A leucine near one end of the target's binding helix stood out in the starting model, lying right where the binder's two helices folded back on each other. The target was a DUF1515 family protein from Nitratireductor, possibly just one domain of it. All structures and binding effects here were model predictions, so experiments might show something different.

Target sequence: MSEASVERTLGQILGELKGIDDRLMRADDSRAVVHRRLDEMSERLSHVEGEVEATKRTVDQIQPVADDMVKLRTQAVGAGTVGRWLIRFGIGVVTLASWIVAGYTWLTGRPPP

Starting binder: DEARKEIERQLEEAAKLRARAITNIALNNELIERAASISPSAEEQAKIIRDQLKPDLRAIEKIAEALRKLLA

Folding the sequences together gives this model.
Amino acid sequence: MSEASVERTLGQILGELKGIDDRLMRADDSRAVVHRRLDEMSERLSHVEGEVEATKRTVDQIQPVADDMVKLRTQAVGAGTVGRWLIRFGIGVVTLASWIVAGYTWLTGRPPP
Amino acid sequence: DEARKEIERQLEEAAKLRARAITNIALNNELIERAASISPSAEEQAKIIRDQLKPDLRAIEKIAEALRKLLA
């Protein structure tokens, strides 16, 4: 009712409005910091995703090469087995040929030179 | 008369602060939604900022009511 009471109330309200304005300004600043931090994390995440994709491509390239190396080693072992088998077969053929020549010589009496 | 003009001026200022607070809460809700899939820590910070503004919004509304009573 009195003018002094109205002025006291207005002074209190002015102080409260200024306090709220200051807090809104600080909230704007805090939100800007969070926004910048989120942008930075998004950029780092995008970079990490690119590195993960590159690593995945390298692993995918290595995995088939490792499998091919196992197959090549197995084929090399198999080729060695075939080679040993061919040597044994060749010895058998030579032995058989030698027996045929000896038998022919014995039957015909013609010495082989 | 001079007091009445000042009360009306403060009502307008309170309305501006209320609009800013509502806008700030909405912007923080958008930031919360974006942060939810990227950074739980940024999501929490944005929620804290938003939740600190809600009492301020209520305080502005109470100030506006007090100012209207002074005009009556």
């Amino acid at each position: 009712m009195s003018e002094a009471s109205v002025e006291r109330t207005l002074g209190q309200i002015l102080g409260e409005l200024k306090g709220i304005d200051d807090r809104l300004m600080r909230a704007d600043d805090s939100r800007a910091v969070v926004h910048r931090r989120l942008d930075e994390m998004s950029e780092r995440l995008s970079h990490v995703e690119g590195e993960v994709e590159a690593t995945k491509r390298t692993v995918d390239q290595i995995q088939p090469v490792a499998d091919d190396m196992v197959k090549l080693r197995t084929q090399a072992v198999g080729a060695g087995t075939v080679g040993r088998w061919l040597i044994r077969f060749g010895i058998g053929v030579v032995t058989l040929a030698s027996w045929i020549v000896a038998g022919y010589t014995w039957l015909t009496g013609r010495p082989p030179p | 008369d001079e007091a009445r003009k000042e009360i009306e001026r403060q009502l307008e200022e309170a309305a501006k602060l209320r609009a800013r607070a509502i806008t700030n809460i909405a912007l923080n809700n958008e930031l919360i939604e974006r942060a939810a899939s990227i950074s739980p820590s940024a999501e929490e910070q944005a929620k804290i900022i938003r939740d600190q503004l809600k009492p301020d919004l209520r305080a502005i509304e109470k100030i506006a009511e007090a100012l209207r009573k002074l005009l009556a």

That leucine, target Leu38, belonged to a long nonpolar stripe running from Leu10 through Leu17 and Leu24 to Met41, bordered by charged residues. Every change below was made in the binder, and each step was compared with the reference, meaning the best design up to then.

The first step changed Ile60 to Val and Leu67 to Ile, both on the second helix, where the old residues touched target Ile20 and Ile13 respectively. According to the prediction, this variant bound worse than the reference, and it was dropped. Both contacts survived, so they did not explain the decline, though shorter or differently branched side chains may have fitted less snugly.

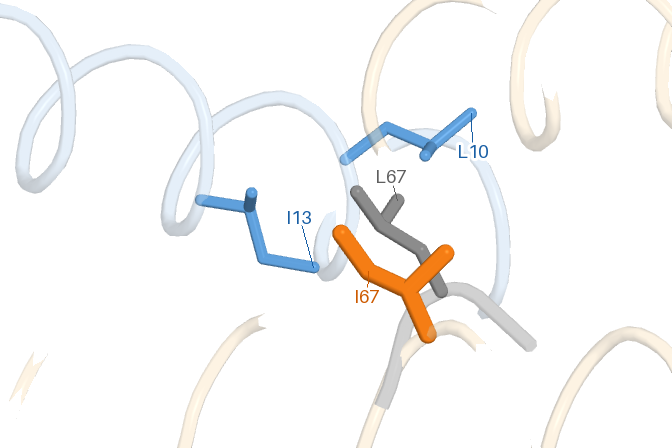
Leu67 to Ile near target Leu10 and Ile13, with the old side chain in gray, the new one in orange and target residues in blue. Throughout, dashed lines are the polar contacts of just the one model drawn; only those that persist from model to model count as bonds in the text.

Next came Leu31 to Lys, at a first-helix position that lay against target Arg31, Val34 and His35. The change likely disfavored complex formation strongly and was discarded. No reliable bound arrangement emerged. A positive charge beside the target's arginine and a nonpolar valine was a plausible cause.

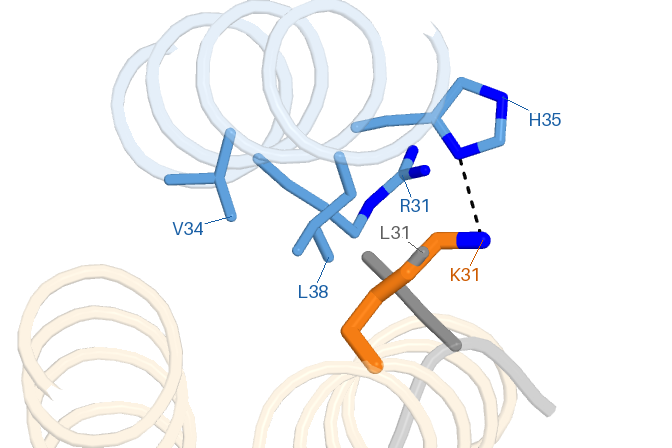
Leu31 to Lys, with target Arg31, Val34, His35 and Leu38.

Step three combined Leu17 to Gly with Ser39 to Lys. Binder Leu17 had contacted target Leu17 and Asp21, while Ser39, in the loop, touched target Met41. The pair was flagged as probably far looser than the reference, with no dependable placement. Glycine removes a nonpolar side chain and tends to destabilize helices, but the lysine could also have contributed.

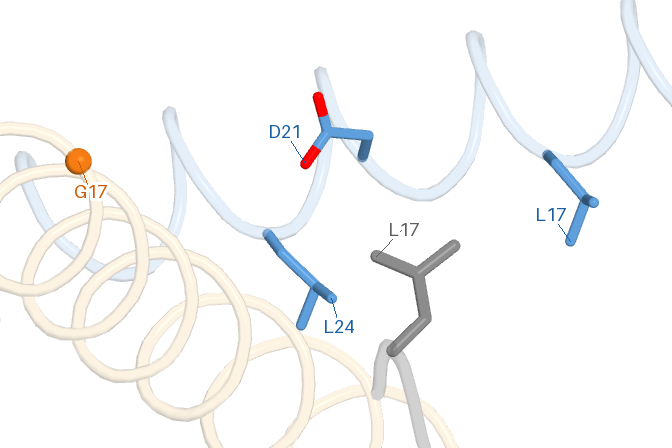
Leu17 to Gly, overlaid on the earlier design's pose, with target Leu17, Asp21 and Leu24.

Step four made Leu31 to Val, Ala35 to Gly and Leu67 to Gln. The original residues met the target's Arg31 to His35 patch, Leu38 and Ile13, respectively. Compared with the reference, the trio was predicted to reduce affinity sharply, and its position on the target was uncertain. Each change removed nonpolar surface, so none could be singled out.

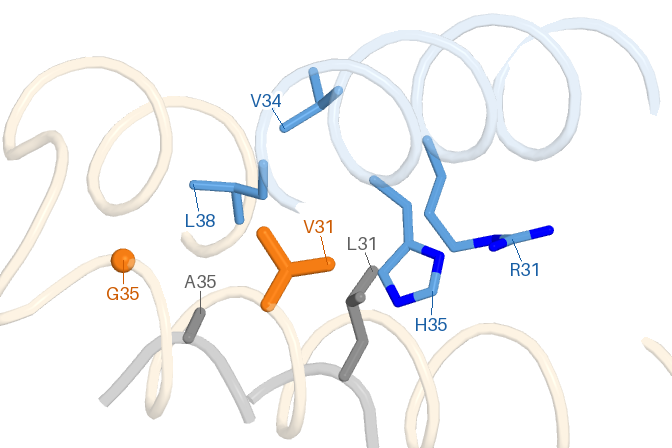
Leu31 to Val and Ala35 to Gly, with target Arg31, Val34, His35 and Leu38.

Step five tried Ile7 to Arg, Ile38 to Met and Asp56 to Glu. The isoleucines rested on target Leu10 and Leu38, respectively, and Asp56 touched target Ile20 while forming a salt bridge with Arg23. The computed outcome against the reference was strongly negative for binding, without a trustworthy complex. Placing arginine on the nonpolar stripe looked the harshest change, although that was not tested alone.

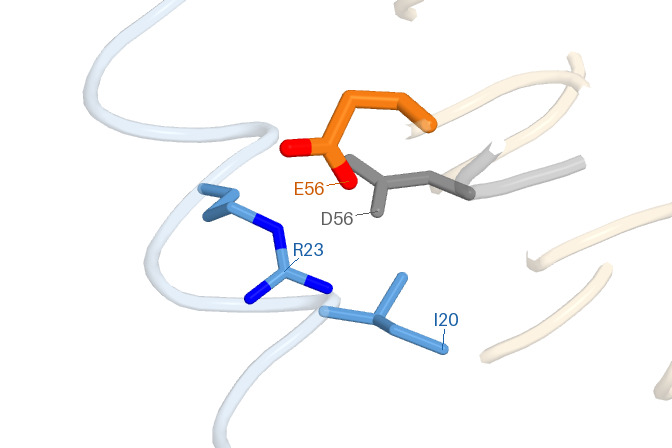
Asp56 to Glu, superimposed on the earlier design's pose, with target Ile20 and Arg23.

Step six paired Ala21 to Arg with Leu70 to Met. Ala21 only grazed target Leu24, and Leu70 just brushed target Val6, Thr9 and Leu10. According to the prediction, the variant bound far worse than the reference and could not be placed convincingly. Such light contacts explained little, but a long, charged arginine may have lacked room beside Leu24.

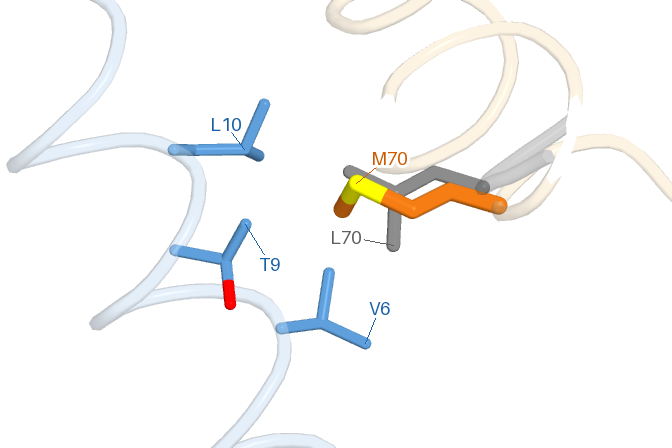
Leu70 to Met, with target Val6, Thr9 and Leu10.

Step seven changed only Asp56 to His, at the position that touched target Ile20 and paired with Arg23. This likely disfavored complex formation, so the starting design remained the reference. Histidine still lay against Arg23, but the salt bridge and the Ile20 contact were gone. Binder Ala21 settled against target Leu24, apparently too little to compensate.

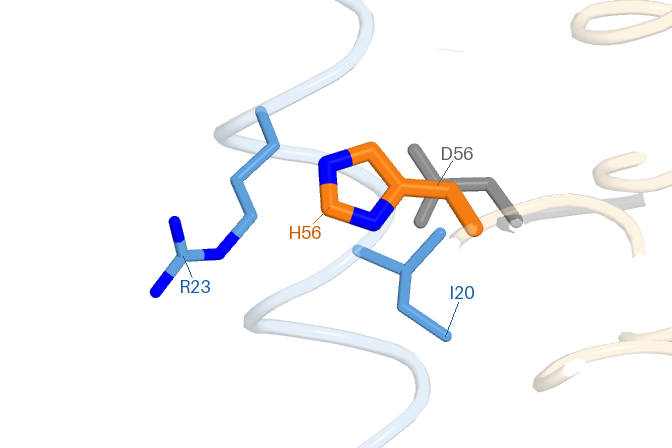
Asp56 to His, with target Ile20 and Arg23.

Step eight was Leu31 to Asn, again replacing the leucine that met target Arg31, Val34 and His35. It was flagged as probably tighter and became the new reference. The asparagine hydrogen-bonded to the backbone of target Arg31 and contacted Val34 and Leu38. Elsewhere, binder Arg34 gained a hydrogen bond to target Ser42, while binder Asn24 lost one to Asp28. A compact, neutral amide seemed to suit this partly polar patch, offering a hydrogen bond without lysine's charge or length.

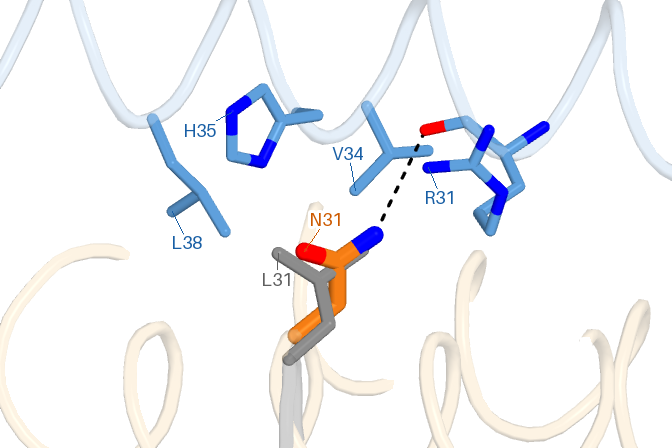
Leu31 to Asn, with target Arg31, Val34, His35 and Leu38.

Step nine combined Asn24 to Tyr with Asn31 to Trp. Asn24 was in faint contact with target Leu24, Ala27, Asp28 and Arg31, and Asn31 made the backbone hydrogen bond just described. Relative to the reference, the pair was predicted to cut affinity severely, and no credible complex formed. Either large ring could have crowded the helices apart.

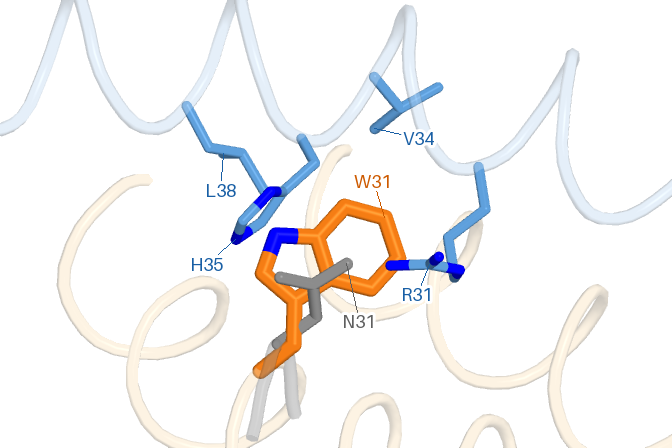
Asn31 to Trp, with target Arg31, Val34, His35 and Leu38.

Step ten made Arg34 to Gln and Leu53 to Arg. Binder Arg34 had lain along target Leu38, hydrogen-bonded to its backbone and to Ser42, and formed a salt bridge with Asp39. Leu53 touched target Ala27. The computed result was strongly negative for binding, and neither change was kept.

Gln34 retained the Leu38 contact and hydrogen-bonded to Asp39, and Arg53 still touched Ala27. Polar contacts appeared elsewhere, with target Asp28 and His35, but Asn31 lost its backbone bond, and binder Ile38 and Ser39 lost their contacts with Leu38 and Met41. Removing the arginine may have loosened this end, though Arg53 could have shared the blame.

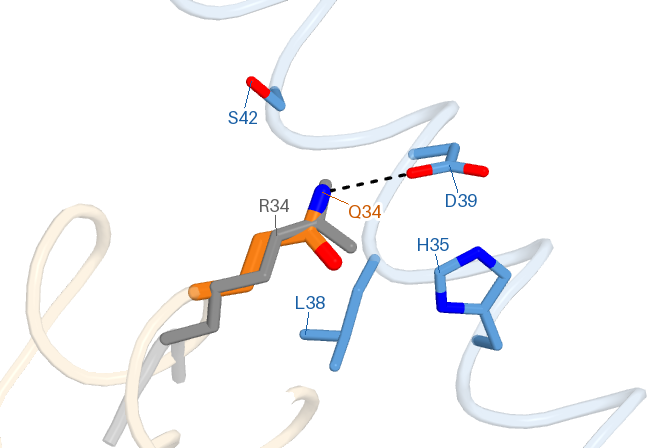
Arg34 to Gln, with target His35, Leu38, Asp39 and Ser42.

Step eleven changed Ala35 to Ile, where the alanine's methyl group met target Leu38. According to the prediction, the variant bound far worse than the reference, with no well-defined placement. Since this was the only change, the likeliest reading was that the tight space could not take a larger, branched side chain.

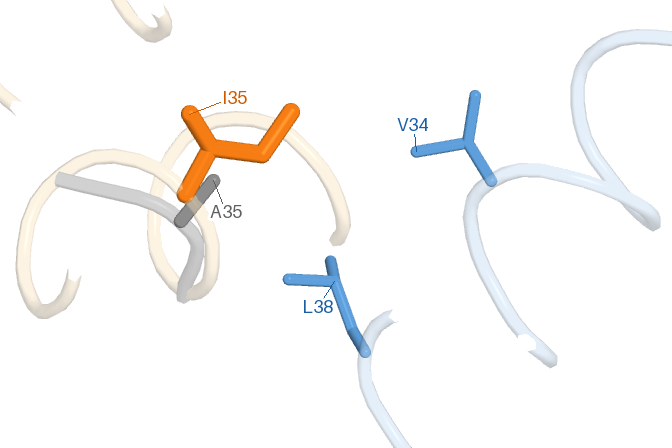
Ala35 to Ile, laid onto the earlier design's pose, with target Val34 and Leu38.

Step twelve introduced Ala3 to Asn and Gln10 to Leu, early in the first helix. Ala3 had no consistent partner, and Gln10 touched target Leu14. The pair likely favored complex formation, and both changes were carried forward. Asn3 reached target Val6, while binder Leu10 contacted target Leu10 and Leu14. Leucine was a natural match for that greasy surface, but its share of the gain was not isolated.

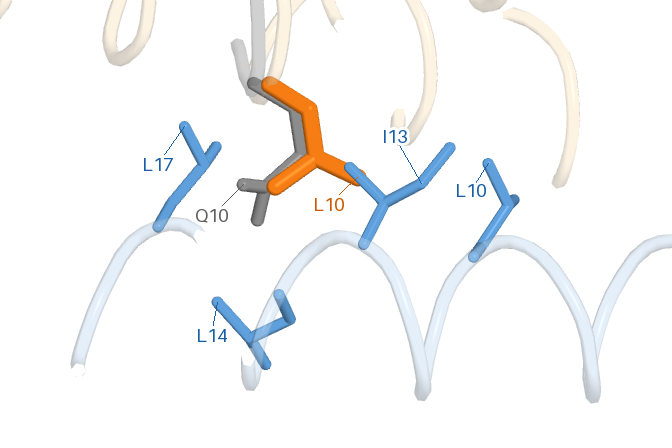
Gln10 to Leu, with target Leu10, Ile13, Leu14 and Leu17.

Step thirteen brought Arg20 to Met, Ala42 to Leu and Leu53 to Val. Arg20 had formed a salt bridge with target Asp21 and touched Leu24, Ala42 touched Leu38, and Leu53 touched Ala27. The set was flagged as probably tighter and became the reference.

Met20 kept the Leu24 contact, Val53 shifted onto Leu24, and Leu42 spread across target Val34, Arg37, Leu38 and Met41. Binder Asn24 gained a bond to the backbone of target Ala27, and Asn31 touched His35. The added nonpolar packing plausibly outweighed several costs: the salt bridge went, binder Glu13 sat near the like-charged Asp21, binder Ser41 and Gln45 lost hydrogen bonds to target Arg37, and Gln45 left Val34. The credit belonged to the three changes together.

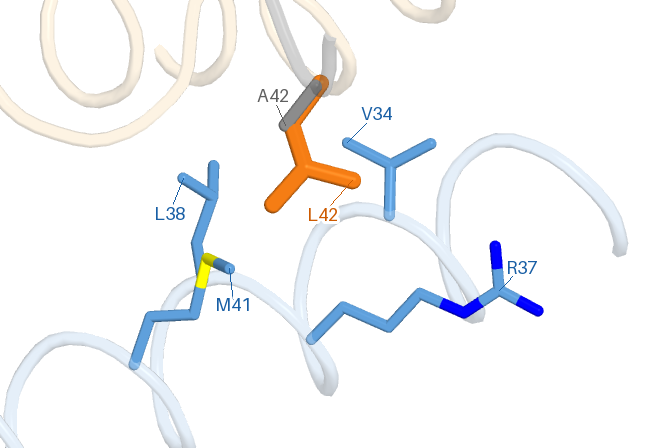
Ala42 to Leu, with target Val34, Arg37, Leu38 and Met41.

Step fourteen tried Ile7 to Ala, replacing a side chain that rested on target Leu10. Compared with the reference, it was predicted to roughly preserve affinity and was not adopted. Alanine hardly reached that leucine, but binder Asn3, Leu10 and Ala14 gained contacts with target Leu10, Ile13 and Leu17, respectively, perhaps making up the difference.

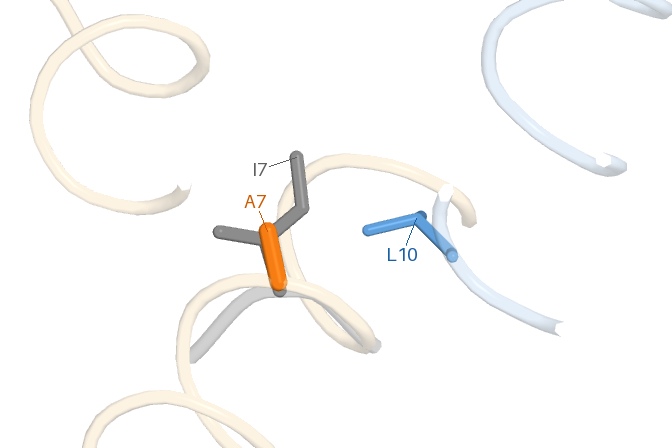
Ile7 to Ala, with target Leu10.

Step fifteen changed Glu6 to Phe, where the glutamate also touched target Leu10. The computed outcome was essentially flat for binding, so the reference stayed. The ring contacted that leucine while binder Leu10 lost hold of it, suggesting that one contact had simply replaced another.

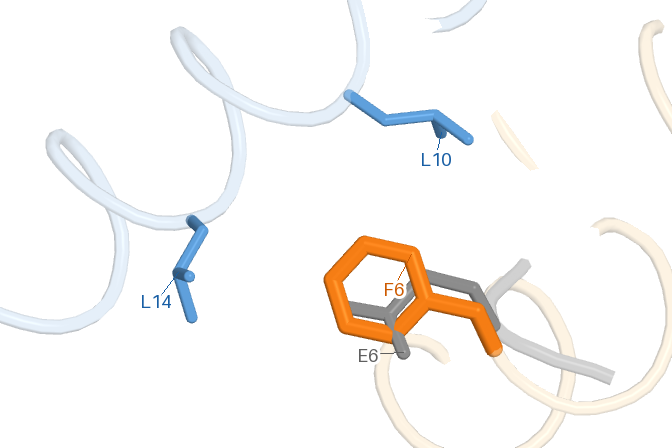
Glu6 to Phe, with target Leu10 and Leu14.

Step sixteen was Ile49 to Asn, at a second-helix position touching target Ala27 and Ser30. According to the prediction, the variant bound about as well as the reference, and it was not kept. Asparagine stayed against Ser30 and hydrogen-bonded to its backbone but left Ala27. Binder Gln45 regained target Val34 as Val53 lost Leu24, so gains and losses probably cancelled.

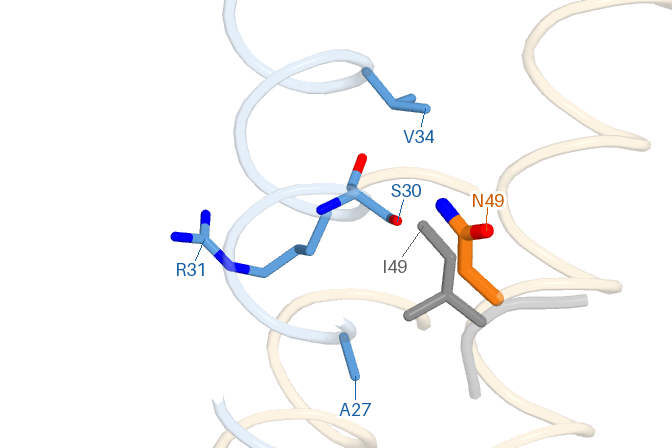
Ile49 to Asn, with target Ala27, Ser30, Arg31 and Val34.

The best design overall was the one from step thirteen, carrying Asn3, Leu10, Met20, Asn31, Leu42 and Val53. It had a confidently modelled interface and was predicted to bind far better than the start.

Final binder: DENRKEIERLLEEAAKLRAMAITNIALNNENIERAASISPSLEEQAKIIRDQVKPDLRAIEKIAEALRKLLA

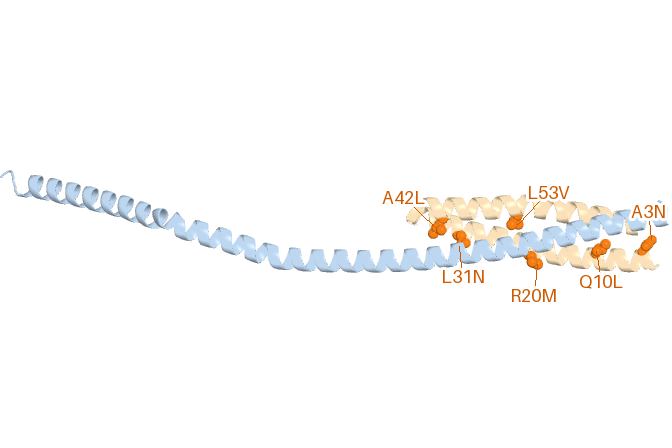
The whole final complex, with the target in pale blue, the binder in pale orange and side chains that differ from the start as orange spheres.

Taken together, the predictions favored nonpolar cover along the target's stripe: binder Leu10 and Leu17 over target Leu10, Leu14 and Leu17, Met20 and Val53 on Leu24, and Leu42 around Leu38. Binder Ile60 and Leu67 were best left on target Ile20 and Ile13. Most of that evidence came from grouped changes, while single changes showed some freedom at binder positions 6, 7 and 49.

Along the stripe's edges, the models preferred Asn31 bonding to the backbone of target Arg31, Asp56 pairing with Arg23 and, less certainly, Arg34 reaching Asp39. Binder position 35 appeared to need a small residue such as alanine. The clearest things to avoid were lysine at 31, isoleucine at 35 and histidine in place of the acid at 56. Glycine in the contacting helix, large rings at 24 and 31, and new arginines facing the stripe were also suspect, though they appeared only in combinations.